A methionine set among glycines marks a loop of the DUF6966 domain-containing protein from Acinetobacter. That loop, together with nearby loops and helices, formed the site addressed by a 94-residue minibinder. All structures and binding outcomes described here were computational predictions, and none came from an assay.

Target sequence: MENESLESIIEKLIALFEEFDLKNWEKAYSDMLLCLKEDPEYAKYQLRINFGGMGSFNDLILHRDGVPLIEENDYLNELRKQLYAYLT

Starting binder sequence: SDDDDKDARAYLAVVSEDDKDKPLFGASGRALVNPKKGKAKAELKRNRTMDEVYAEGEYDPEKDTAKITKLEIYDEDYDEKKTVKINVIAQLNN

Predicted complex (target, then binder):
């Protein structure tokens, strides 16, 4: 069965944040990737709460020069769904 | 003719003018665009809550984008519609 690991999903998200110069998101997810090895339940909990509240990870839309992008947001949505499935 | 409405997919982002890393609001869904009239309408849903969002705006066929002039958001906490004065970005695609 073809399953992507939690680590791989987070690494792909970090790369996407880096591409769009989202330094705060990049740093937060990089910290949790490192934490995943030391305390996986804490890391998963911290990532899960990012899916709550207004202005959370769920409200993030990738844009360039003030214009939201279609293909890139489709990719983000897929990664977001995969991440959420691991965290619940 | 004015029957040139086209189906499109749309992403709508509301972002802080002070910090682009801080999203305020994100939604996606279907839109109708009219290149001749320069109009767009979208029925969107928020990613987490699936709350309904309705948007209208001025469609730019060269950029395939819309400048939003009307945005209606259902706020389930108060069971009412709200009009928000915010900087809105929308991408529309045929």
């Amino acid at each position: 069965m073809e399953n992507e690991s939690l680590e791989s999903i987070i690494e792909k998200l970090i790369a996407l944040f880096e591409e769009f110069d989202l330094k705060n998101w990049e740093k937060a997810y990089s910290d949790m990737l490192l934490c995943l090895k030391e305390d996986p339940e804490y890391a998963k909990y911290q990532l899960r709460i990012n899916f709550g509240g207004m202005g959370s990870f769920n409200d993030l839309i990738l844009h360039r020069d003030g214009v939201p992008l279609i293909e890139e947001n489709d990719y983000l949505n897929e990664l977001r769904k995969q991440l959420y499935a691991y965290l619940t | 003719s004015d029957d040139d409405d086209k189906d499109a997919r749309a992403y709508l982002a509301v972002v802080s003018e002070d910090d682009k890393d801080k999203p305020l609001f994100g939604a996606s869904g279907r839109a109708l665009v009219n290149p001749k009239k320069g109009k767009a309408k979208a029925e969107l849903k928020r990613n987490r809550t699936m709350d309904e969002v309705y948007a209208e705006g001025e469609y730019d066929p060269e950029k395939d984008t819309a400048k939003i002039t009307k945005l209606e958001i259902y706020d389930e906490d108060y069971d009412e519609k709200k009009t928000v004065k915010i900087n809105v970005i929308a991408q529309l695609n045929n």

Each trial added mutations to the best design so far, initially the starting binder, and was compared with that design. Mutations always refer to the binder.

The first trial was Arg9Phe+Ala13Leu, both in the first strand. Arg9 had lain against target Ile70 and formed a salt bridge with Asp74, while Ala13 rested on target Ile61. With the pair in place, predicted binding was far weaker, and it was dropped. No reliable binding pose emerged. Phenylalanine cannot replace the charge pairing, and leucine may have been too bulky beside Ile61.

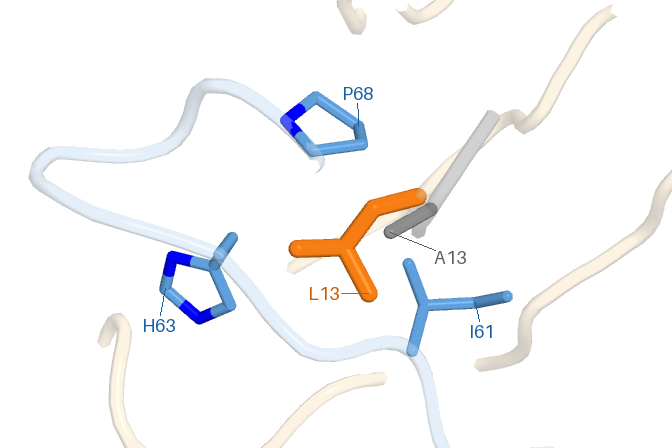
Ala13Leu near target Ile61, His63 and Pro68, with the old side chain gray, the new one orange and target residues blue. In every panel, a dashed line is a polar contact in that particular model; the description keeps to bonds found in a majority of the models.

Leu12Asp+Asp21Trp came next. Leu12, in the first strand, had grazed target Ile61; the binder's loop residue Asp21 had contacted target Leu22 and hydrogen-bonded along the target's Lys23 to Trp25. The pair seemed to hurt predicted binding severely and was discarded. The complex could not be modelled with confidence, perhaps because a charge approached a nonpolar patch or a large ring displaced a small polar group.

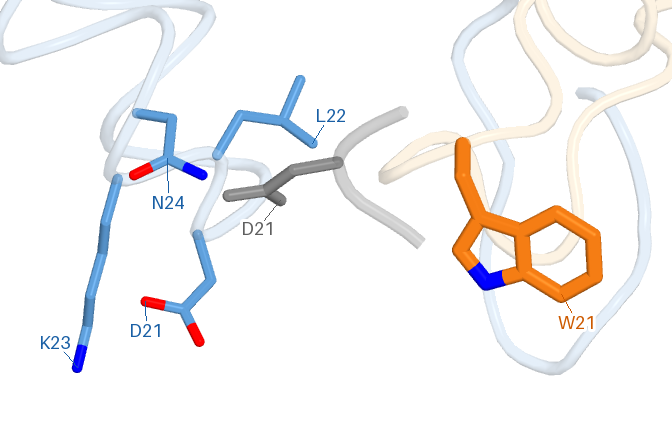
Asp21Trp, laid onto the earlier pose, beside target Asp21, Leu22, Lys23 and Asn24.

Arg9Asn+Arg46Tyr replaced two strand arginines, which had formed salt bridges with target Asp74 and Asp59, respectively. The computed verdict was strongly detrimental, and the starting binder was retained. The variant had no dependable pose. Removing both positive partners of these acidic residues was a plausible cause, although their shares could not be separated.

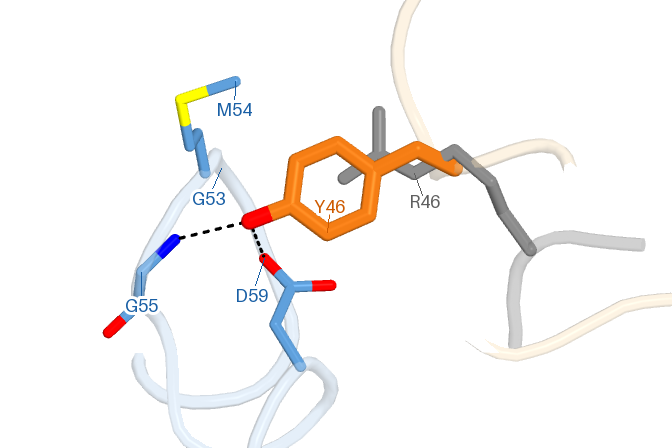
Arg46Tyr near target Gly53, Met54, Gly55 and Asp59.

In Phe25Gln+Asn47Phe, the second-strand Phe25 had only brushed target Asp59, whereas the loop residue Asn47 had hydrogen-bonded to the backbone of target Asn58. The variant was predicted to be a much worse binder and was set aside. Its placement on the target was uncertain. A phenyl ring cannot supply the asparagine's hydrogen bond, which may have contributed.

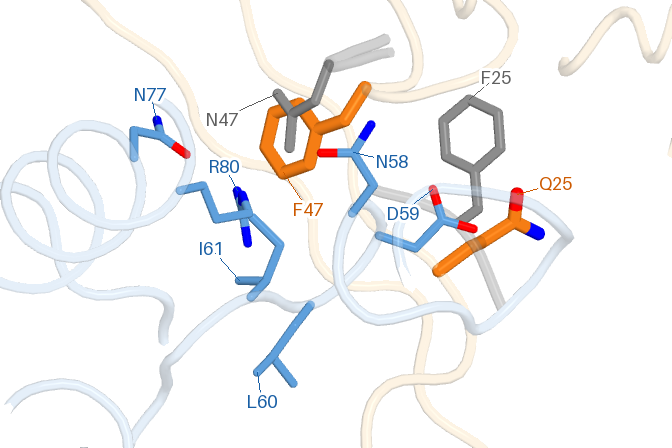
Asn47Phe and Phe25Gln with target Asn58, Asp59, Ile61 and Arg80.

Phe25His+Gly26Val altered adjacent positions in the second strand: Phe25 lay lightly against target Asp59, and the backbone of Gly26 hydrogen-bonded to that residue. Predicted affinity was badly compromised, and neither mutation was kept. No credible pose was obtained. A branched side chain in place of glycine may have prevented the close approach of the backbone.

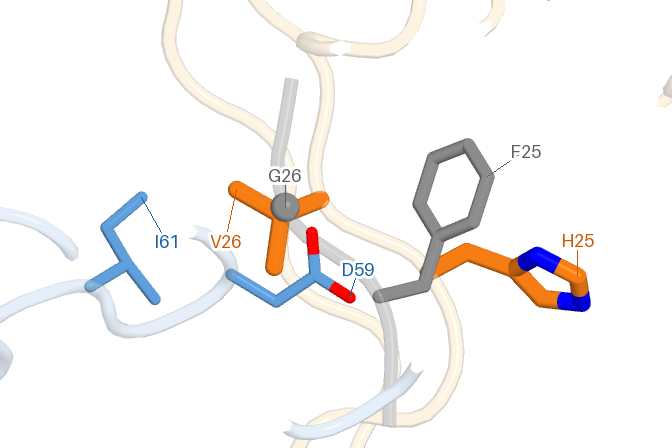
Gly26Val and Phe25His near target Asp59 and Ile61.

Arg46Gln+Gln91Tyr changed the arginine paired with target Asp59 and a last-strand glutamine resting on target Ile70. The modelled grip was loosened, so the starting binder stood. Gln46 still hydrogen-bonded to Asp59, and Tyr91 lay against target Gly66 and Pro68, but the binder's Asp21 lost its hydrogen bonds to target Lys23 and Asn24. A neutral amide was probably a poorer partner for the aspartate than arginine.

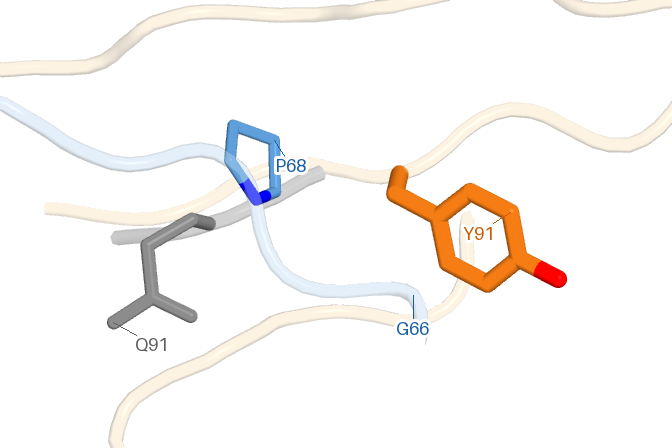
Gln91Tyr beside target Gly66 and Pro68, with the old binder laid onto the new pose.

Lys20Arg+Gly26Glu involved a loop lysine that had skimmed target Leu22 and the glycine bonded to target Asp59. With these in place, computed binding was far weaker, and the variant was abandoned. It gave no trustworthy pose. Glutamate would bring both bulk and a like charge toward Asp59, making it the likelier culprit.

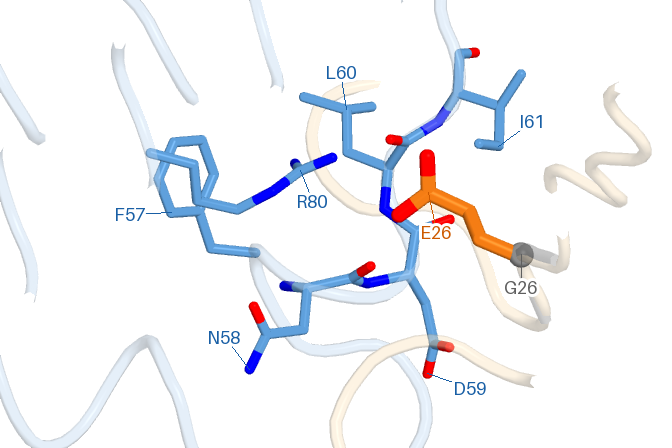
Gly26Glu, laid onto the earlier pose, among target Asn58, Asp59, Leu60 and Arg80.

Phe25Leu+Ser28Lys modified the second strand, where Phe25 had marginal contact with target Asp59 and Ser28 had no persistent partner. The pair seemed to help predicted binding, and this variant became the best design so far. Leu25 grazed target Met54 and Asp59, and Lys28 just reached target Asn77. Such light contacts did not clearly explain the gain.

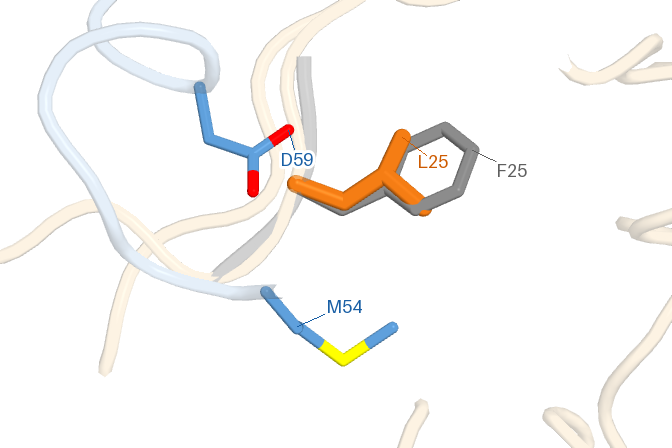
Phe25Leu beside target Met54 and Asp59.

Lys20Arg+Leu25Ile followed. Lys20 now had no lasting target contact, and Leu25 only skirted target Met54 and Asp59. The computed verdict was beneficial, and both mutations were carried forward. The backbone of Arg20 hydrogen-bonded to target His63, Ile25 and the binder's Asp77 settled against Met54, and binder Ile86 gained contact with target His63 and Gly66. Fuller coverage of the nonpolar methionine may have helped. The result also supported glutamate as the liability in Lys20Arg+Gly26Glu.

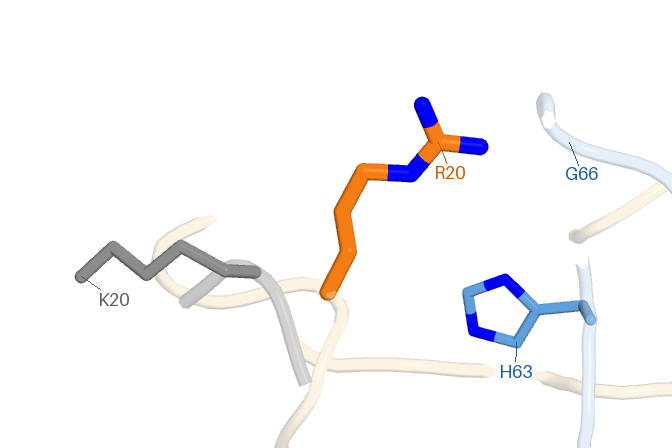
Lys20Arg near target His63 and Gly66.

Ile25Leu+Lys85Phe exchanged the isoleucine on target Met54 and a sixth-strand lysine with no regular target contact. The variant was predicted to be about as good a binder as the best design so far, and was not adopted. Leu25 met Met54 only lightly, and Phe85 found no partner. Binder Tyr78 replaced Asp77 against the methionine, possibly compensating.

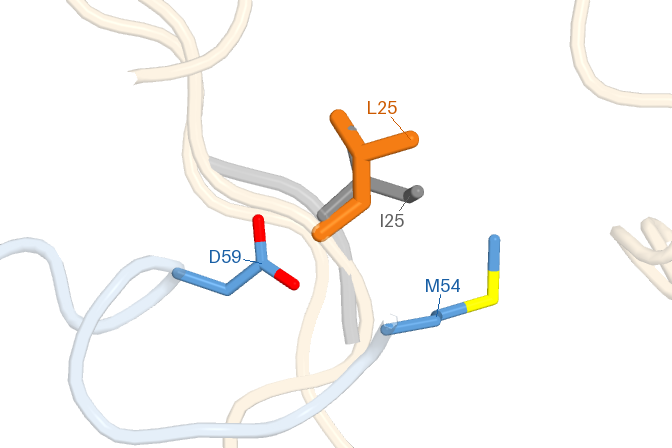
Ile25Leu beside target Met54 and Asp59.

Lys85Phe+Val88Phe placed aromatic rings at two strand positions that had no sustained contact with the target. Predicted affinity was compromised, and the pair was dropped. Phe85 remained unengaged, Phe88 brushed target Pro68, and binder Ile86 lost contact with target Val67. The rings may have disturbed the intervening loop while offering little in return.

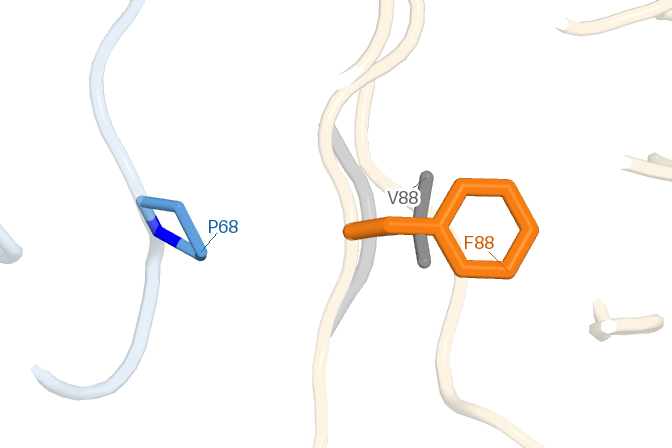
Val88Phe near target Pro68.

Ile25Leu+Asp77Glu altered two binder residues lying against target Met54, one in a strand and one in a loop. The computed grip was loosened, and the variant was not kept. Neither new residue held contact with Met54, and binder Ile86 came away from target His63, Gly66 and Val67. Since Ile25Leu had been tolerated alongside Lys85Phe, suspicion fell on the longer glutamate or the combination.

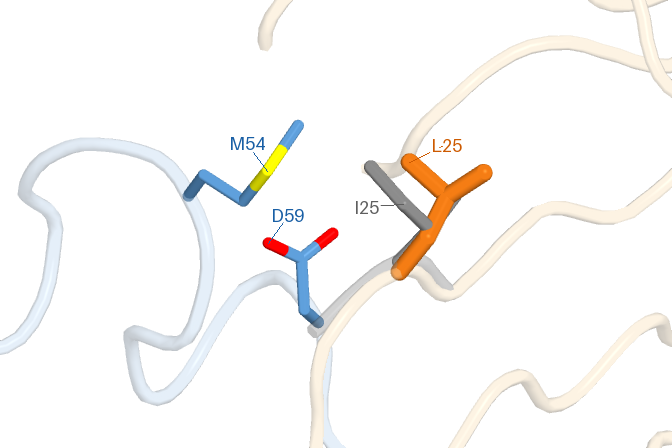
Ile25Leu with target Met54 and Asp59.

Tyr11Phe+Arg20Lys made two conservative exchanges. Tyr11, in the first strand, had nestled against target Ile61, Ile70 and Asn73 and hydrogen-bonded to Asp74 and Asn77; the Arg20 backbone had bonded to target His63. With both in place, predicted binding was far weaker, and they were discarded. Phe11 preserved the packing but not the hydrogen bonds, and Lys20 merely grazed His63. Earlier designs had accommodated Lys20, so the missing tyrosine hydroxyl was probably the larger loss.

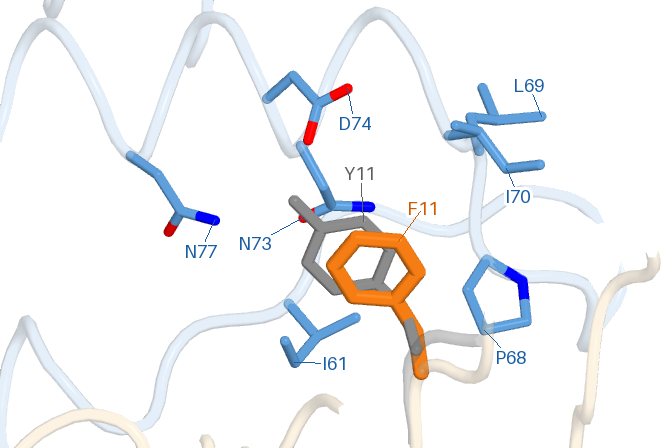
Tyr11Phe among target Ile61, Pro68, Ile70, Asn73, Asp74 and Asn77.

Asn47Val+Tyr78Arg changed two loop residues, the asparagine bonded to the backbone of target Asn58 and a tyrosine at the fringe of target Met54. The pair seemed to hurt modelled binding greatly and was set aside. No convincing pose was found. Valine lacks a hydrogen-bonding side chain, and arginine may have suited the methionine poorly.

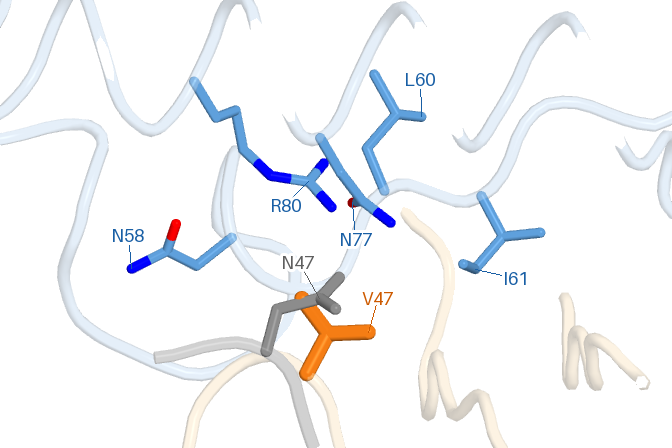
Asn47Val near target Asn58, Leu60, Asn77 and Arg80.

Arg20Glu+Asn47Ser substituted the loop residues hydrogen-bonded to target His63 and Asn58, respectively. The predicted verdict was strongly detrimental, leaving the best design so far unchanged. Both bonds disappeared: Glu20 only brushed His63, and Ser47 lay loosely near target Asn58, Asn77 and Arg80. Binder Asp77 and Ile86 also lost contacts. Serine may have been too short, and glutamate ill matched to this acidic target.

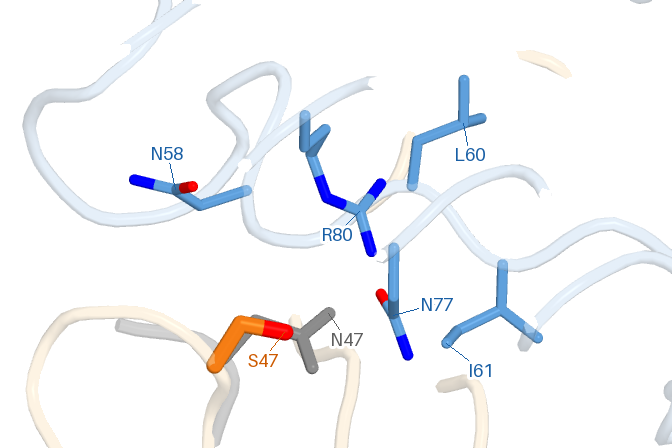
Asn47Ser near target Asn58, Leu60, Asn77 and Arg80.

Pro23Thr+Val88Phe combined a loop position, where proline had rested on target Trp25, Asp59 and Leu60, with the unengaged valine of the last strand. The variant was predicted to be a better binder and became the best design so far. Thr23 lay against target Asp59, Leu60 and Ile61 and hydrogen-bonded to the Ile61 backbone, which proline cannot do with its side chain. Binder Asn47 gained a backbone bond to target Asn58, and Tyr78 closed onto target Met54. Phe88 again only grazed target Pro68, so threonine was the likelier contributor, though it was not tested alone.

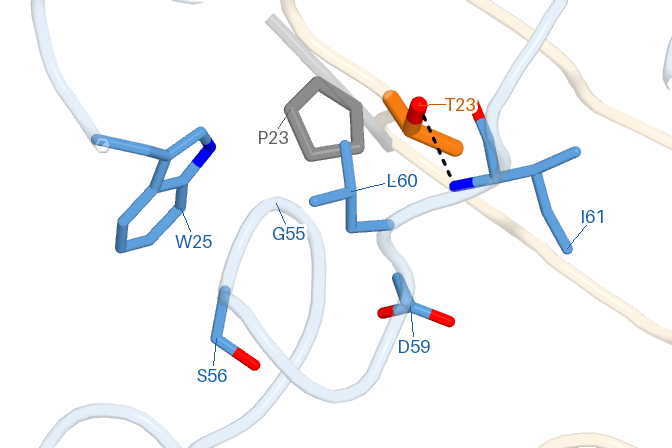
Pro23Thr among target Trp25, Asp59, Leu60 and Ile61.

Val15Ala+Ile86Leu altered a first-strand valine at the edge of target His63 and a loop isoleucine seated on target His63, Gly66 and Pro68. Computed affinity was severely compromised, and the pair was dropped. Ala15 still skimmed His63, but Leu86 made no lasting contact, and binder residues 24 to 26 lost interactions with target Met54, Gly55 and Asp59. The differently branched leucine may have unseated the loop and shifted the binder.

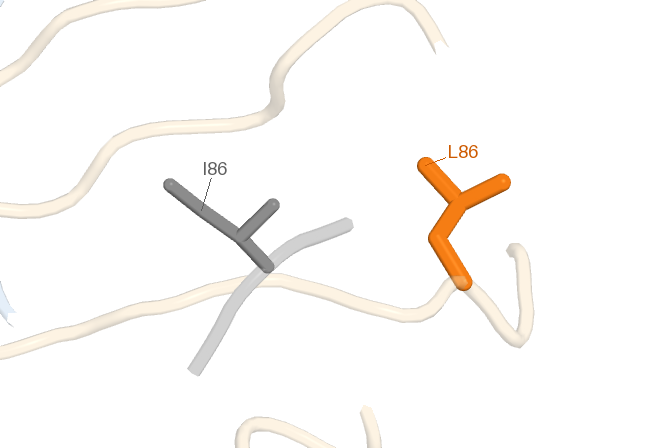
Ile86Leu, with the old binder laid onto the new pose and no target residue near enough to be drawn.

Leu12Ile+Lys28Tyr changed two peripheral strand residues: Leu12 had grazed target Ile61 and Pro68, and Lys28 target Asn77. The predicted grip was greatly loosened, and the variant was not kept. Ile12 made the same light contacts and Tyr28 pressed against Asn77, but binder Asn47 lost its bond to the target Asn58 backbone and Tyr78 left target Met54. The larger ring may have displaced these neighbours, although the contacts explained the size of the loss only partly.

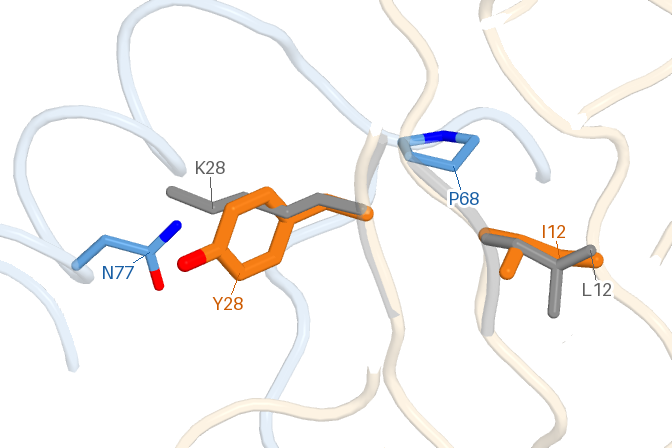
Leu12Ile and Lys28Tyr with target Pro68 and Asn77.

The best design overall was the one obtained with Pro23Thr+Val88Phe. It differed from the start by Lys20Arg+Pro23Thr+Phe25Ile+Ser28Lys+Val88Phe and was predicted to bind far better, with a confidently modelled interface.

Final binder sequence: SDDDDKDARAYLAVVSEDDRDKTLIGAKGRALVNPKKGKAKAELKRNRTMDEVYAEGEYDPEKDTAKITKLEIYDEDYDEKKTVKINFIAQLNN

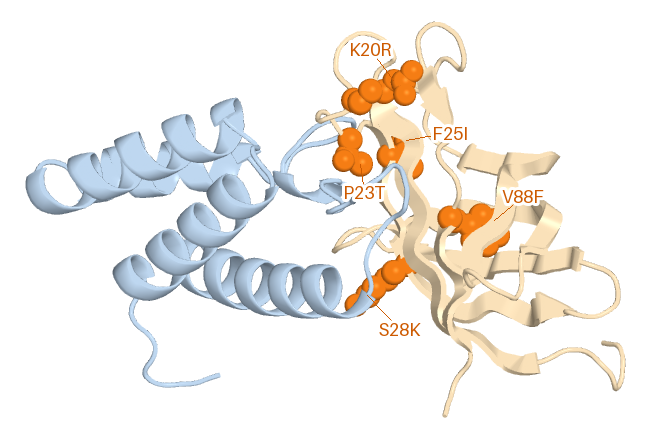
The final complex, with the target pale blue, the binder pale orange and the side chains that differ from the start as orange spheres.

The predictions favored a binder that combined nonpolar packing with well-placed polar anchors, although paired mutations left individual contributions inferred. At binder position 11 they favored tyrosine, its ring against target Ile61 and Ile70 and its hydroxyl bonded to Asp74 and Asn77. Arginines at binder positions 9 and 46 matched target Asp74 and Asp59. Along the target's stretch from Met54 to His63, the preferred binder residues were arginine at 20, a small hydrogen-bonding threonine at 23, an aliphatic residue at 25 beside Tyr78 to cover the methionine, glycine at 26 and asparagine at 47. Binder Ile86 and Ile89 supplied branched nonpolar surfaces for the target's loop from His63 to Pro68.

The predictions disfavored variants that neutralized the arginines at 9 or 46, removed the Tyr11 hydroxyl, put a side chain at 26, or replaced Asn47 or Ile86. New acidic residues appeared only in variants predicted to bind worse, and added aromatic bulk at the periphery brought no consistent benefit.